# Mutations in a nanobody against toxin HigB-2

The target is the bacterial toxin HigB-2: MEFIETPTFTCMITALLADDEYLGLQTVLVQDPSCGDVIKNGGGIRKMRYAAQGRGKSGGIRVIYYWIKDEHQIYTLVAYPKARKDTLSDREVAILREFVKEL

The starting nanobody, numbered sequentially along its chain: QWQLVESGGGLVQAGGSLRLSCTASGFSLSDYYVGWYRQTAGNEREWVAWITYKGSTYYADSVKGRFTISRDNAKNTVYLQMNSLKPEDTAVYYCAALQKREPGAFRRIYWGQGTPVTVSS

Predicted complex (target, then binder):
């Protein structure tokens, strides 16, 4: 499995998770890349929830990613704390849809 | 086309040794951090050892003094020398390569498919 972090994702995930917690997120995706829900009108982008061990539900994060099964690739697009926002806006979804179209 | 492939796993008696290899093709490991991880059935992956692109090494307490990680950039390969093996070391061993972070650039992370190690008592 190849993970490709956008520069935005790299900044976000570094602020949200310790390195060992981020490893836990990657192993979930390696074992089941389809674990996230497909976002309506997102062109195939998915949303998953992740909470590192010892963090409660309010300590969880959202991860938005795009899985290219035939290439064994996962593009990690954005991450954010659940407490900050519950879902992406239609505009944010549209921006990510246009980005993944070019992949 | 990229590949990251673990090899050298197998069956060994307690007290024995194995050397695992993690070889990349389609990209160079020279600017990658490389780690070994292991997983038993029904458990999360456990970090084992880590080597930086500059050659600094780090180990989990459970393997310190018994395992040695090394890199040979000319062969595009990272090794895990496992000595004094115990039944508790039985797992599937995974290699992961994480590109160093560069501002404004996409960052690539590769995971291998794993190599099984069984240590019999």
């Amino acid at each position: 499995m190849e993970f490709i972090e956008t520069p935005t994702f790299t900044c976000m995930i570094t602020a949200l998770l310790a390195d060992d917690e981020y490893l836990g997120l990657q192993t979930v995706l390696v074992q089941d890349p389809s674990c996230g829900d497909v976002i309506k009108n997102g062109g195939g982008i998915r949303k998953m929830r992740y909470a590192a061990q010892g963090r409660g539900k309010s300590g969880g994060i959202r991860v938005i990613y795009y899985w290219i099964k035939d290439e064994h690739q996962i593009y990690t697009l954005v991450a954010y704390p659940k407490a900050r926002k519950d879902t992406l806006s239609d505009r944010e979804v549209a921006i990510l849809r246009e980005f993944v179209k070019e992949l | 086309q990229w590949q990251l492939v673990e090899s050298g796993g197998g069956l060994v008696q307690a007290g024995g040794s194995l050397r695992l290899s993690c070889t990349a093709s389609g990209f160079s490991l020279s600017d990658y951090y490389v780690g070994w991880y292991r997983q038993t059935a029904g458990n999360e992956r456990e970090w084992v050892a880590w080597i930086t692109y500059k050659g600094s090494t780090y180990y989990a307490d459970s393997v310190k003094g018994r395992f040695t990680i090394s890199r040979d950039n000319a062969k595009n390969t990272v090794y895990l020398q496992m000595n004094s093996l115990k039944p508790e070391d039985t797992a599937v061993y995974y290699c992961a390569a994480l590109q160093k972070r560069e501002p404004g650039a996409f960052r690539r992370i590769y995971w291998g498919q794993g190599t099984p190690v069984t240590v019999s008592s």

All structures and binding effects described here are computed, and none has been tested by experiment.

## F to I at position 106 and R to Y at position 108

The first candidate combines F to I at position 106 with R to Y at position 108, giving a large predicted loss against the start. In the binder's CDR3 loop, F106 rests against target I4, T6, P7 and F99, while R108 forms a salt bridge with target E2 and touches I4. The mutant cannot be placed reliably on the target, and the two effects cannot be separated.

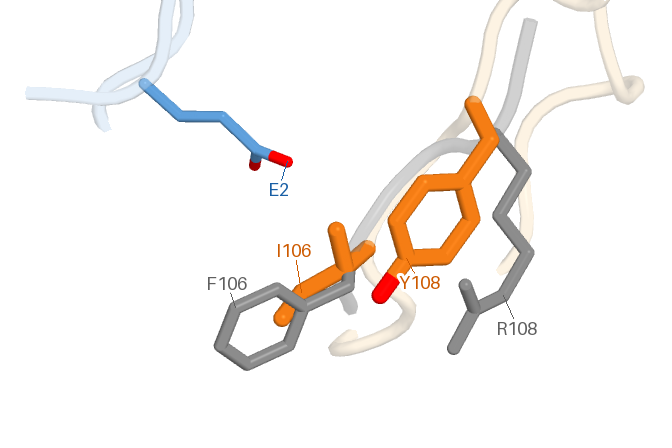
F to I at position 106 and R to Y at position 108 near target E2, with the old binder overlaid on the new pose, old side chains gray, new ones orange and target residues blue. In every panel, a dashed line is a polar contact in that particular model; the text follows the consensus of the predictions, so the two can differ.

## Y to K at position 58

With Y to K at position 58, computed binding goes up sharply. Neither side chain at this CDR2 position makes a steady contact with the target, so the contacts do not explain the gain. K58 is carried forward in the best design so far.

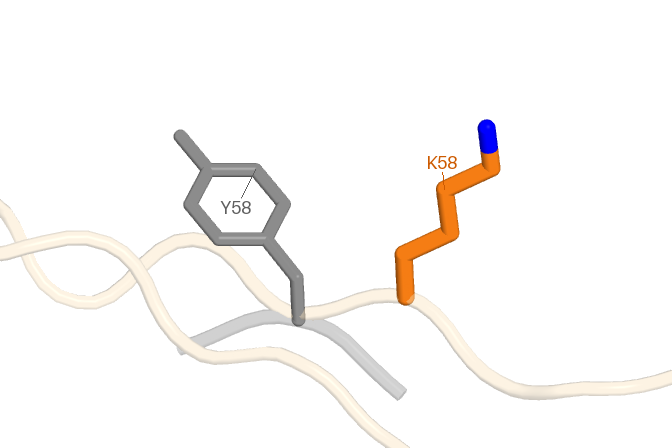
Y to K at position 58, with no target residue close enough to draw.

## R to K at position 107

Changing R to K at position 107 makes a much poorer predicted binder. Binder R107 holds target E5 through a backbone hydrogen bond, packing and a salt bridge. Lysine keeps the charge but yields no dependable pose, suggesting that charge alone cannot replace arginine's reach and broad guanidinium group.

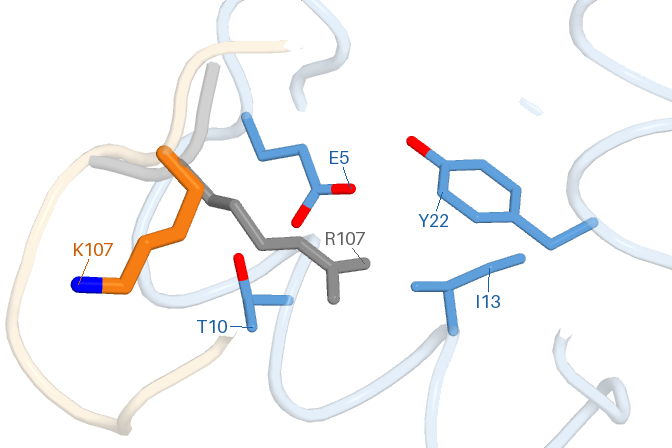
R to K at position 107 beside target E5, T10, I13 and Y22.

## A to W at position 105 and R to H at position 108

Together, A to W at position 105 and R to H at position 108 rank far worse. Binder A105 grazes target E5 and P7, and tryptophan grazes only P7. H108 still touches target I4 but replaces the salt bridge to E2 with a hydrogen bond, while binder R107 gains contact with target T10. The lost charge pair is a plausible cause, although tryptophan may contribute.

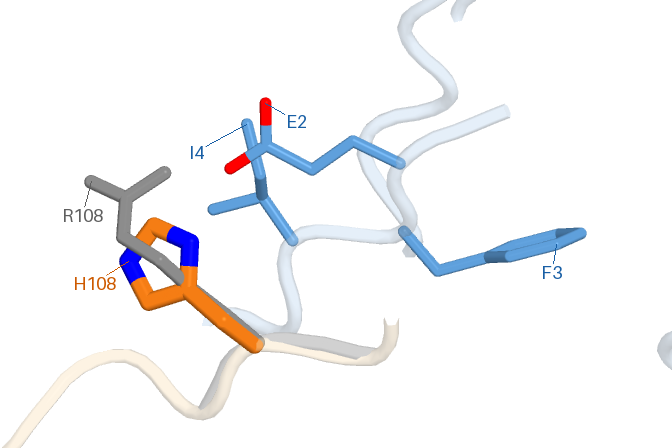
R to H at position 108 beside target E2, F3 and I4.

## G to L at position 104 and I to Q at position 109

The predicted effect of G to L at position 104 with I to Q at position 109 is negative. Residue 104 only brushes target P7 in either form. Binder Q109 keeps isoleucine's backbone hydrogen bond to target F3 and its packing against F3, E5 and Q26, and adds hydrogen bonds to E5 and Q26. Confining a flexible polar side chain, or losing glycine's backbone freedom, may cost more than these bonds return.

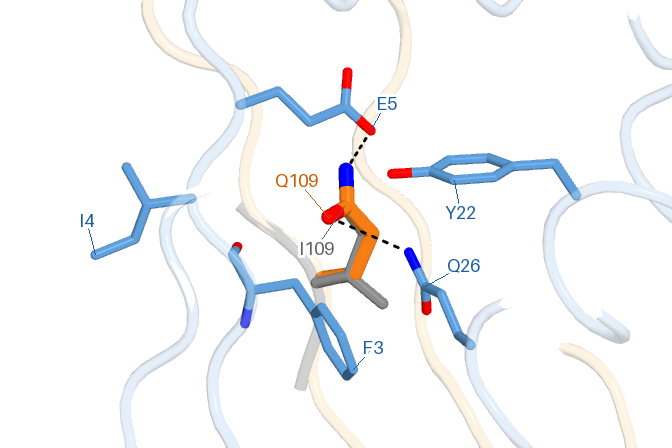
I to Q at position 109 among target F3, I4, E5, Y22 and Q26.

## R to Y at position 101

Computed binding is about unchanged by R to Y at position 101. Arginine lies against T10 and T14 on a target helix, whereas tyrosine reaches only T10. The T14 contact appears dispensable, but without a gain the binder keeps R101.

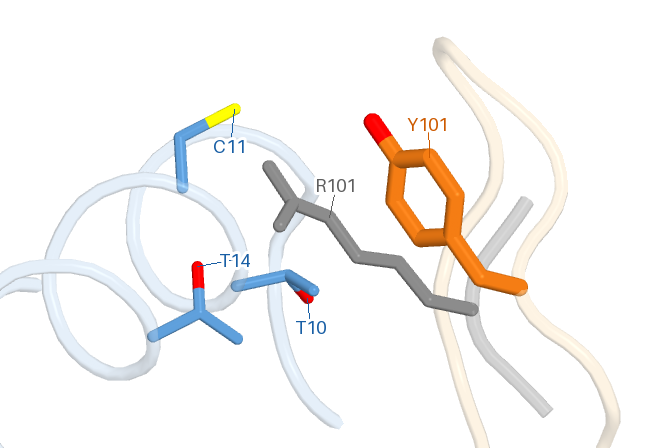
R to Y at position 101 near target T10, C11 and T14.

## R to N at position 108

The candidate with R to N at position 108 ranks worse. The shorter, neutral asparagine hydrogen bonds to target E2 but gives up both the salt bridge and the contact with I4, probably an unequal exchange.

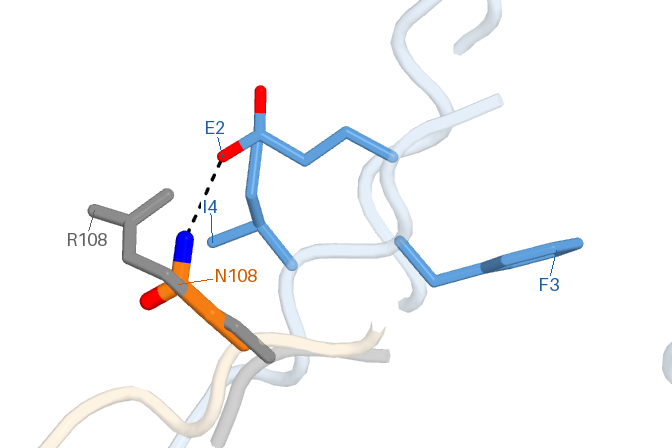
R to N at position 108 beside target E2, F3 and I4.

## R to V at position 108

Mutating R to V at position 108 brings a large predicted loss. Valine touches target E2 without offering its carboxylate a polar partner, and it misses I4. Binder W2 also loses its contacts with target M1 and E2, which may help explain why valine fares worse than asparagine.

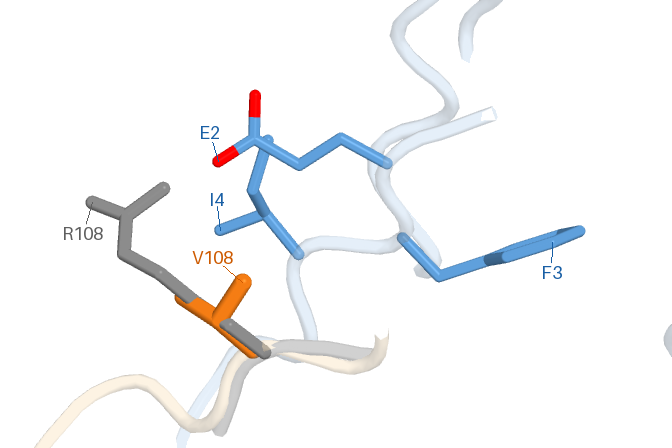
R to V at position 108 beside target E2, F3 and I4.

## R to K at position 107 and I to F at position 109

When R to K at position 107 accompanies I to F at position 109, computed binding goes down steeply. The original residues pair with the backbone of target E5 and F3, but the mutant's placement is too uncertain to assign contacts. K107 alone already causes a large predicted loss, so this says little about phenylalanine.

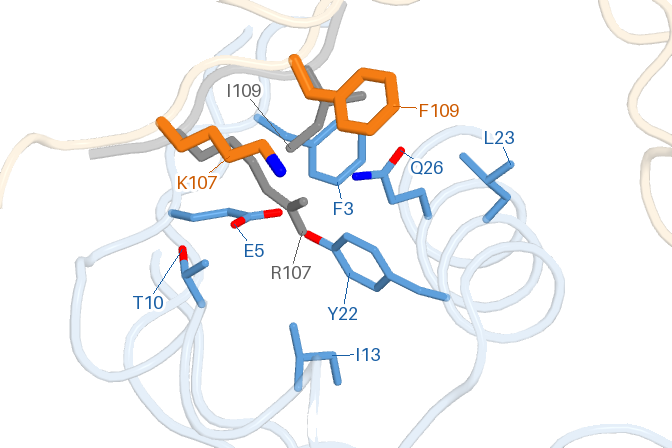
R to K at position 107 and I to F at position 109 with target F3, E5, T10, I13, Y22, L23 and Q26.

## R to W at position 108

R to W at position 108 gives a poorer predicted binder. Tryptophan lies against target E2 and I4 and hydrogen bonds to E2, while binder I109 gains contact with target Y22. The added packing apparently cannot make up for arginine's salt bridge.

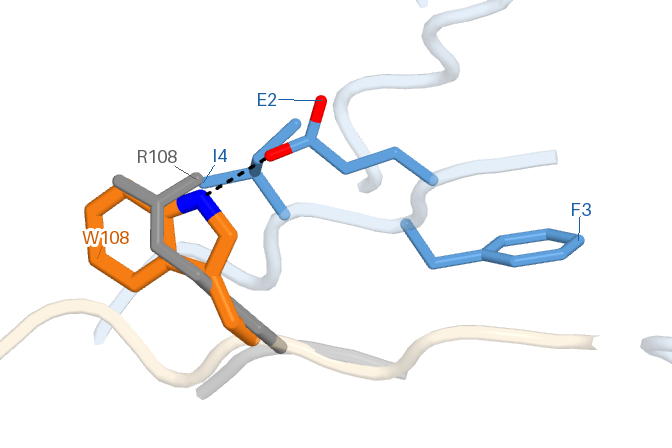
R to W at position 108 beside target E2, F3 and I4.

## R to P at position 101

The predicted effect of R to P at position 101 is roughly neutral, and the mutation is not kept. Proline loses the contacts with target T10 and T14 and makes no steady replacements. As with tyrosine, this suggests that the side chain here contributes little.

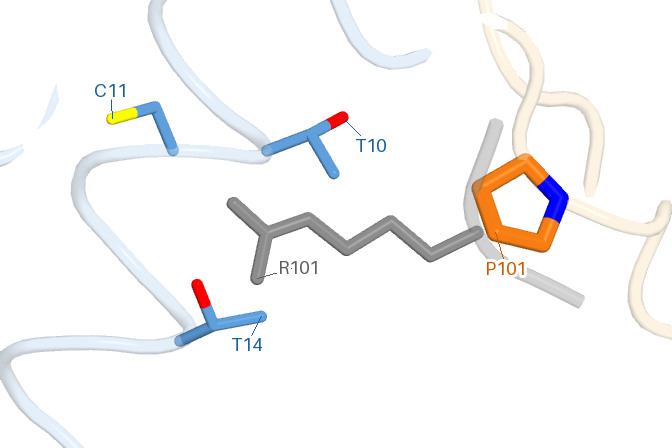
R to P at position 101 near target T10, C11 and T14.

## S to T at position 28 and K to E at position 54

Combining S to T at position 28 with K to E at position 54 produces a predicted gain. These positions, in CDR1 and CDR2 respectively, have no lasting target contact before or after. The cause is therefore unclear, and neither mutation can take sole credit. Both join K58 in the best design so far.

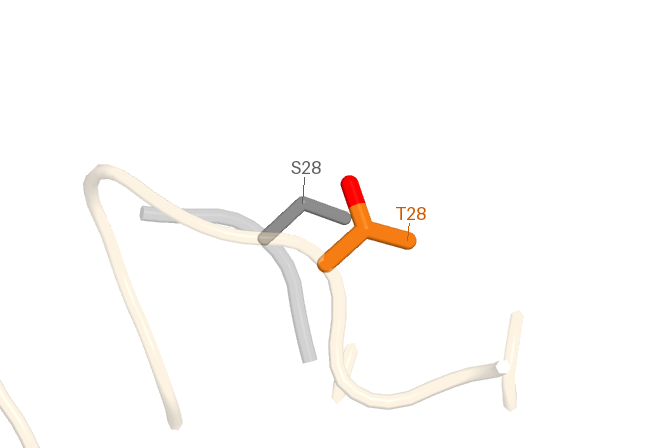
S to T at position 28, with no target residue near enough to show.

## A to L at position 105

With A to L at position 105, the candidate ranks about the same. Alanine skims target E5 and P7, and leucine only P7, so the larger side chain seems to find little to bury. The binder retains A105.

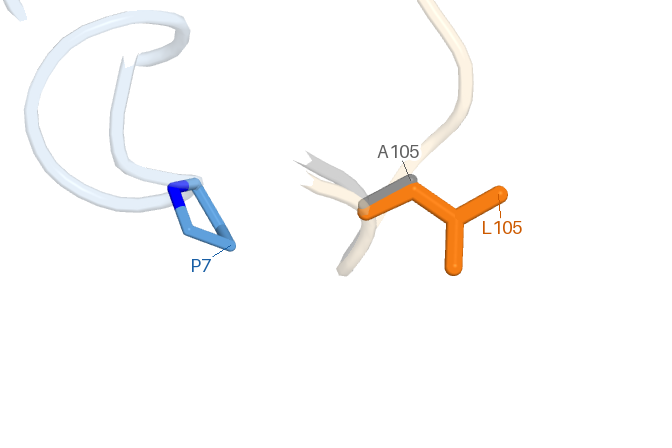
A to L at position 105 near target P7.

## R to Y at position 107

R to Y at position 107 has a negative predicted effect. Tyrosine preserves the backbone hydrogen bond and packing with target E5 but loses the salt bridge and the contact with T10. Those losses may explain the decline, though lysine's larger drop again argues against charge being the whole story.

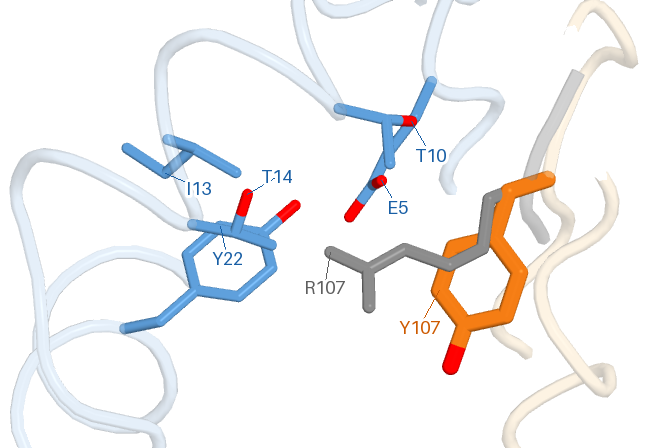
R to Y at position 107 among target E5, T10, I13, T14 and Y22.

## I to T at position 109

Changing I to T at position 109 makes a far better predicted binder. Threonine keeps the backbone hydrogen bond to target F3 and the packing against F3 and Q26, and adds a hydrogen bond to Q26. Its packing with target E5 disappears, as does the hydrogen bond from binder Y110 to target E2.

Threonine is branched like isoleucine but smaller and polar, which may suit this partly polar site. Glutamine also bonds to Q26, yet ranks worse in combination with L104, so compact shape may matter too. T109 is carried forward.

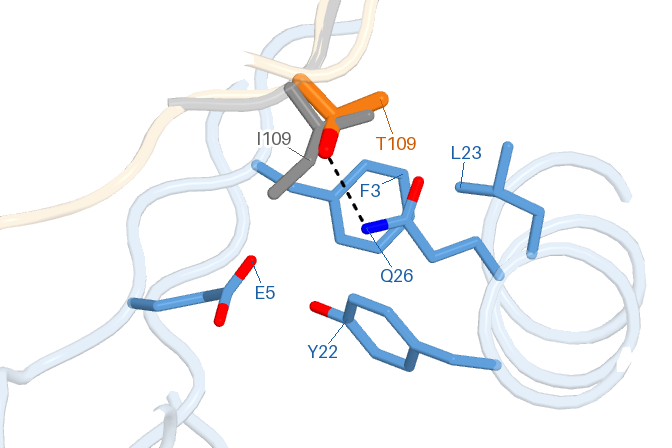
I to T at position 109 among target F3, E5, Y22, L23 and Q26.

## L to N at position 98 and E to S at position 102

After L to N at position 98 and E to S at position 102, computed binding goes down. Binder L98 rests against target D19, whereas asparagine only brushes L23 and Q26. Position 102 has no steady target contact either way, and binder Y110 regains its hydrogen bond to target E2. Lost leucine packing could be responsible, but the mutations are not tested separately.

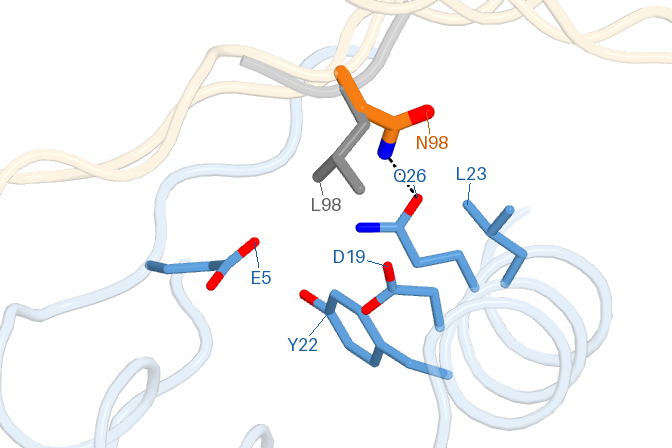
L to N at position 98 near target E5, D19, Y22, L23 and Q26.

## F to L at position 106 and R to T at position 107

Pairing F to L at position 106 with R to T at position 107 results in a predicted loss. Phenylalanine spans target I4, E5, T6, P7 and F99, while leucine reaches only I4. Threonine keeps the backbone bond and packing with target E5 but loses the salt bridge and the T10 contact, and binder T109 no longer packs against target F3. Binder R101 gains salt bridges to target E5 and D19, apparently too little to compensate.

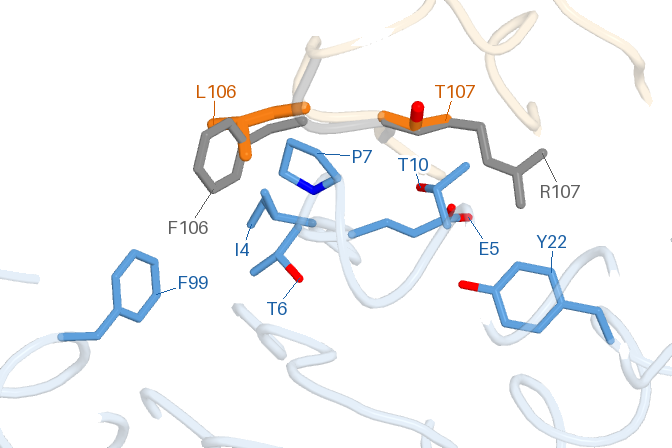
F to L at position 106 and R to T at position 107 with target I4, E5, T6, P7, T10, Y22 and F99.

## The design with T28, E54, K58 and T109

The best design overall carries S to T at position 28, K to E at position 54, Y to K at position 58 and I to T at position 109. It ranks far better than the start, and its interface is modeled with confidence.

Its sequence is: QWQLVESGGGLVQAGGSLRLSCTASGFTLSDYYVGWYRQTAGNEREWVAWITYEGSTKYADSVKGRFTISRDNAKNTVYLQMNSLKPEDTAVYYCAALQKREPGAFRRTYWGQGTPVTVSS

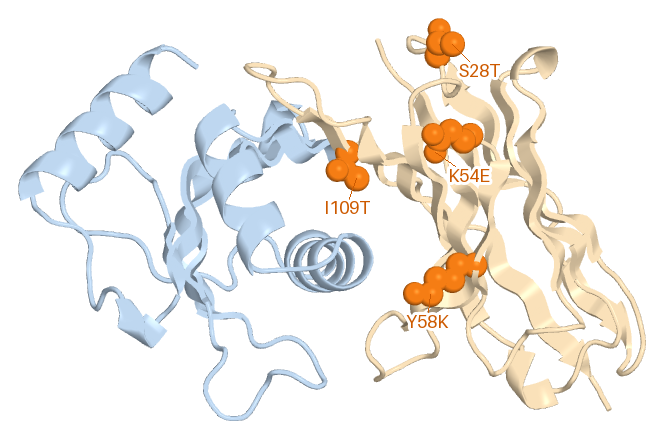
The whole complex, with the target pale blue, the binder pale orange and side chains that differ from the start as orange spheres.

## What HigB-2 wants from a binder

The predictions favor a binder that runs along the target's N-terminal strand, with binder residues 107, 109 and 111 making backbone hydrogen bonds to target E5, F3 and M1. They favor arginine at 107 and 108, opposite target E5 and E2, and a small polar threonine at 109, beside target Q26.

Aromatic side chains flank this stretch: binder F106 covers target I4 through P7 and F99, and binder W111 lies against target F3, Q26, T27 and V30. The case for keeping them, and binder L98, is less direct, since W111 is never varied and the others change only in pairs.

Binder positions 101 and 105 tolerate the single mutations tried, while K58 and the T28/E54 pair improve computed binding for reasons the contacts do not reveal. Above all, the predictions argue against replacing R107 or R108, even with a residue that keeps the charge at 107 or adds packing at 108.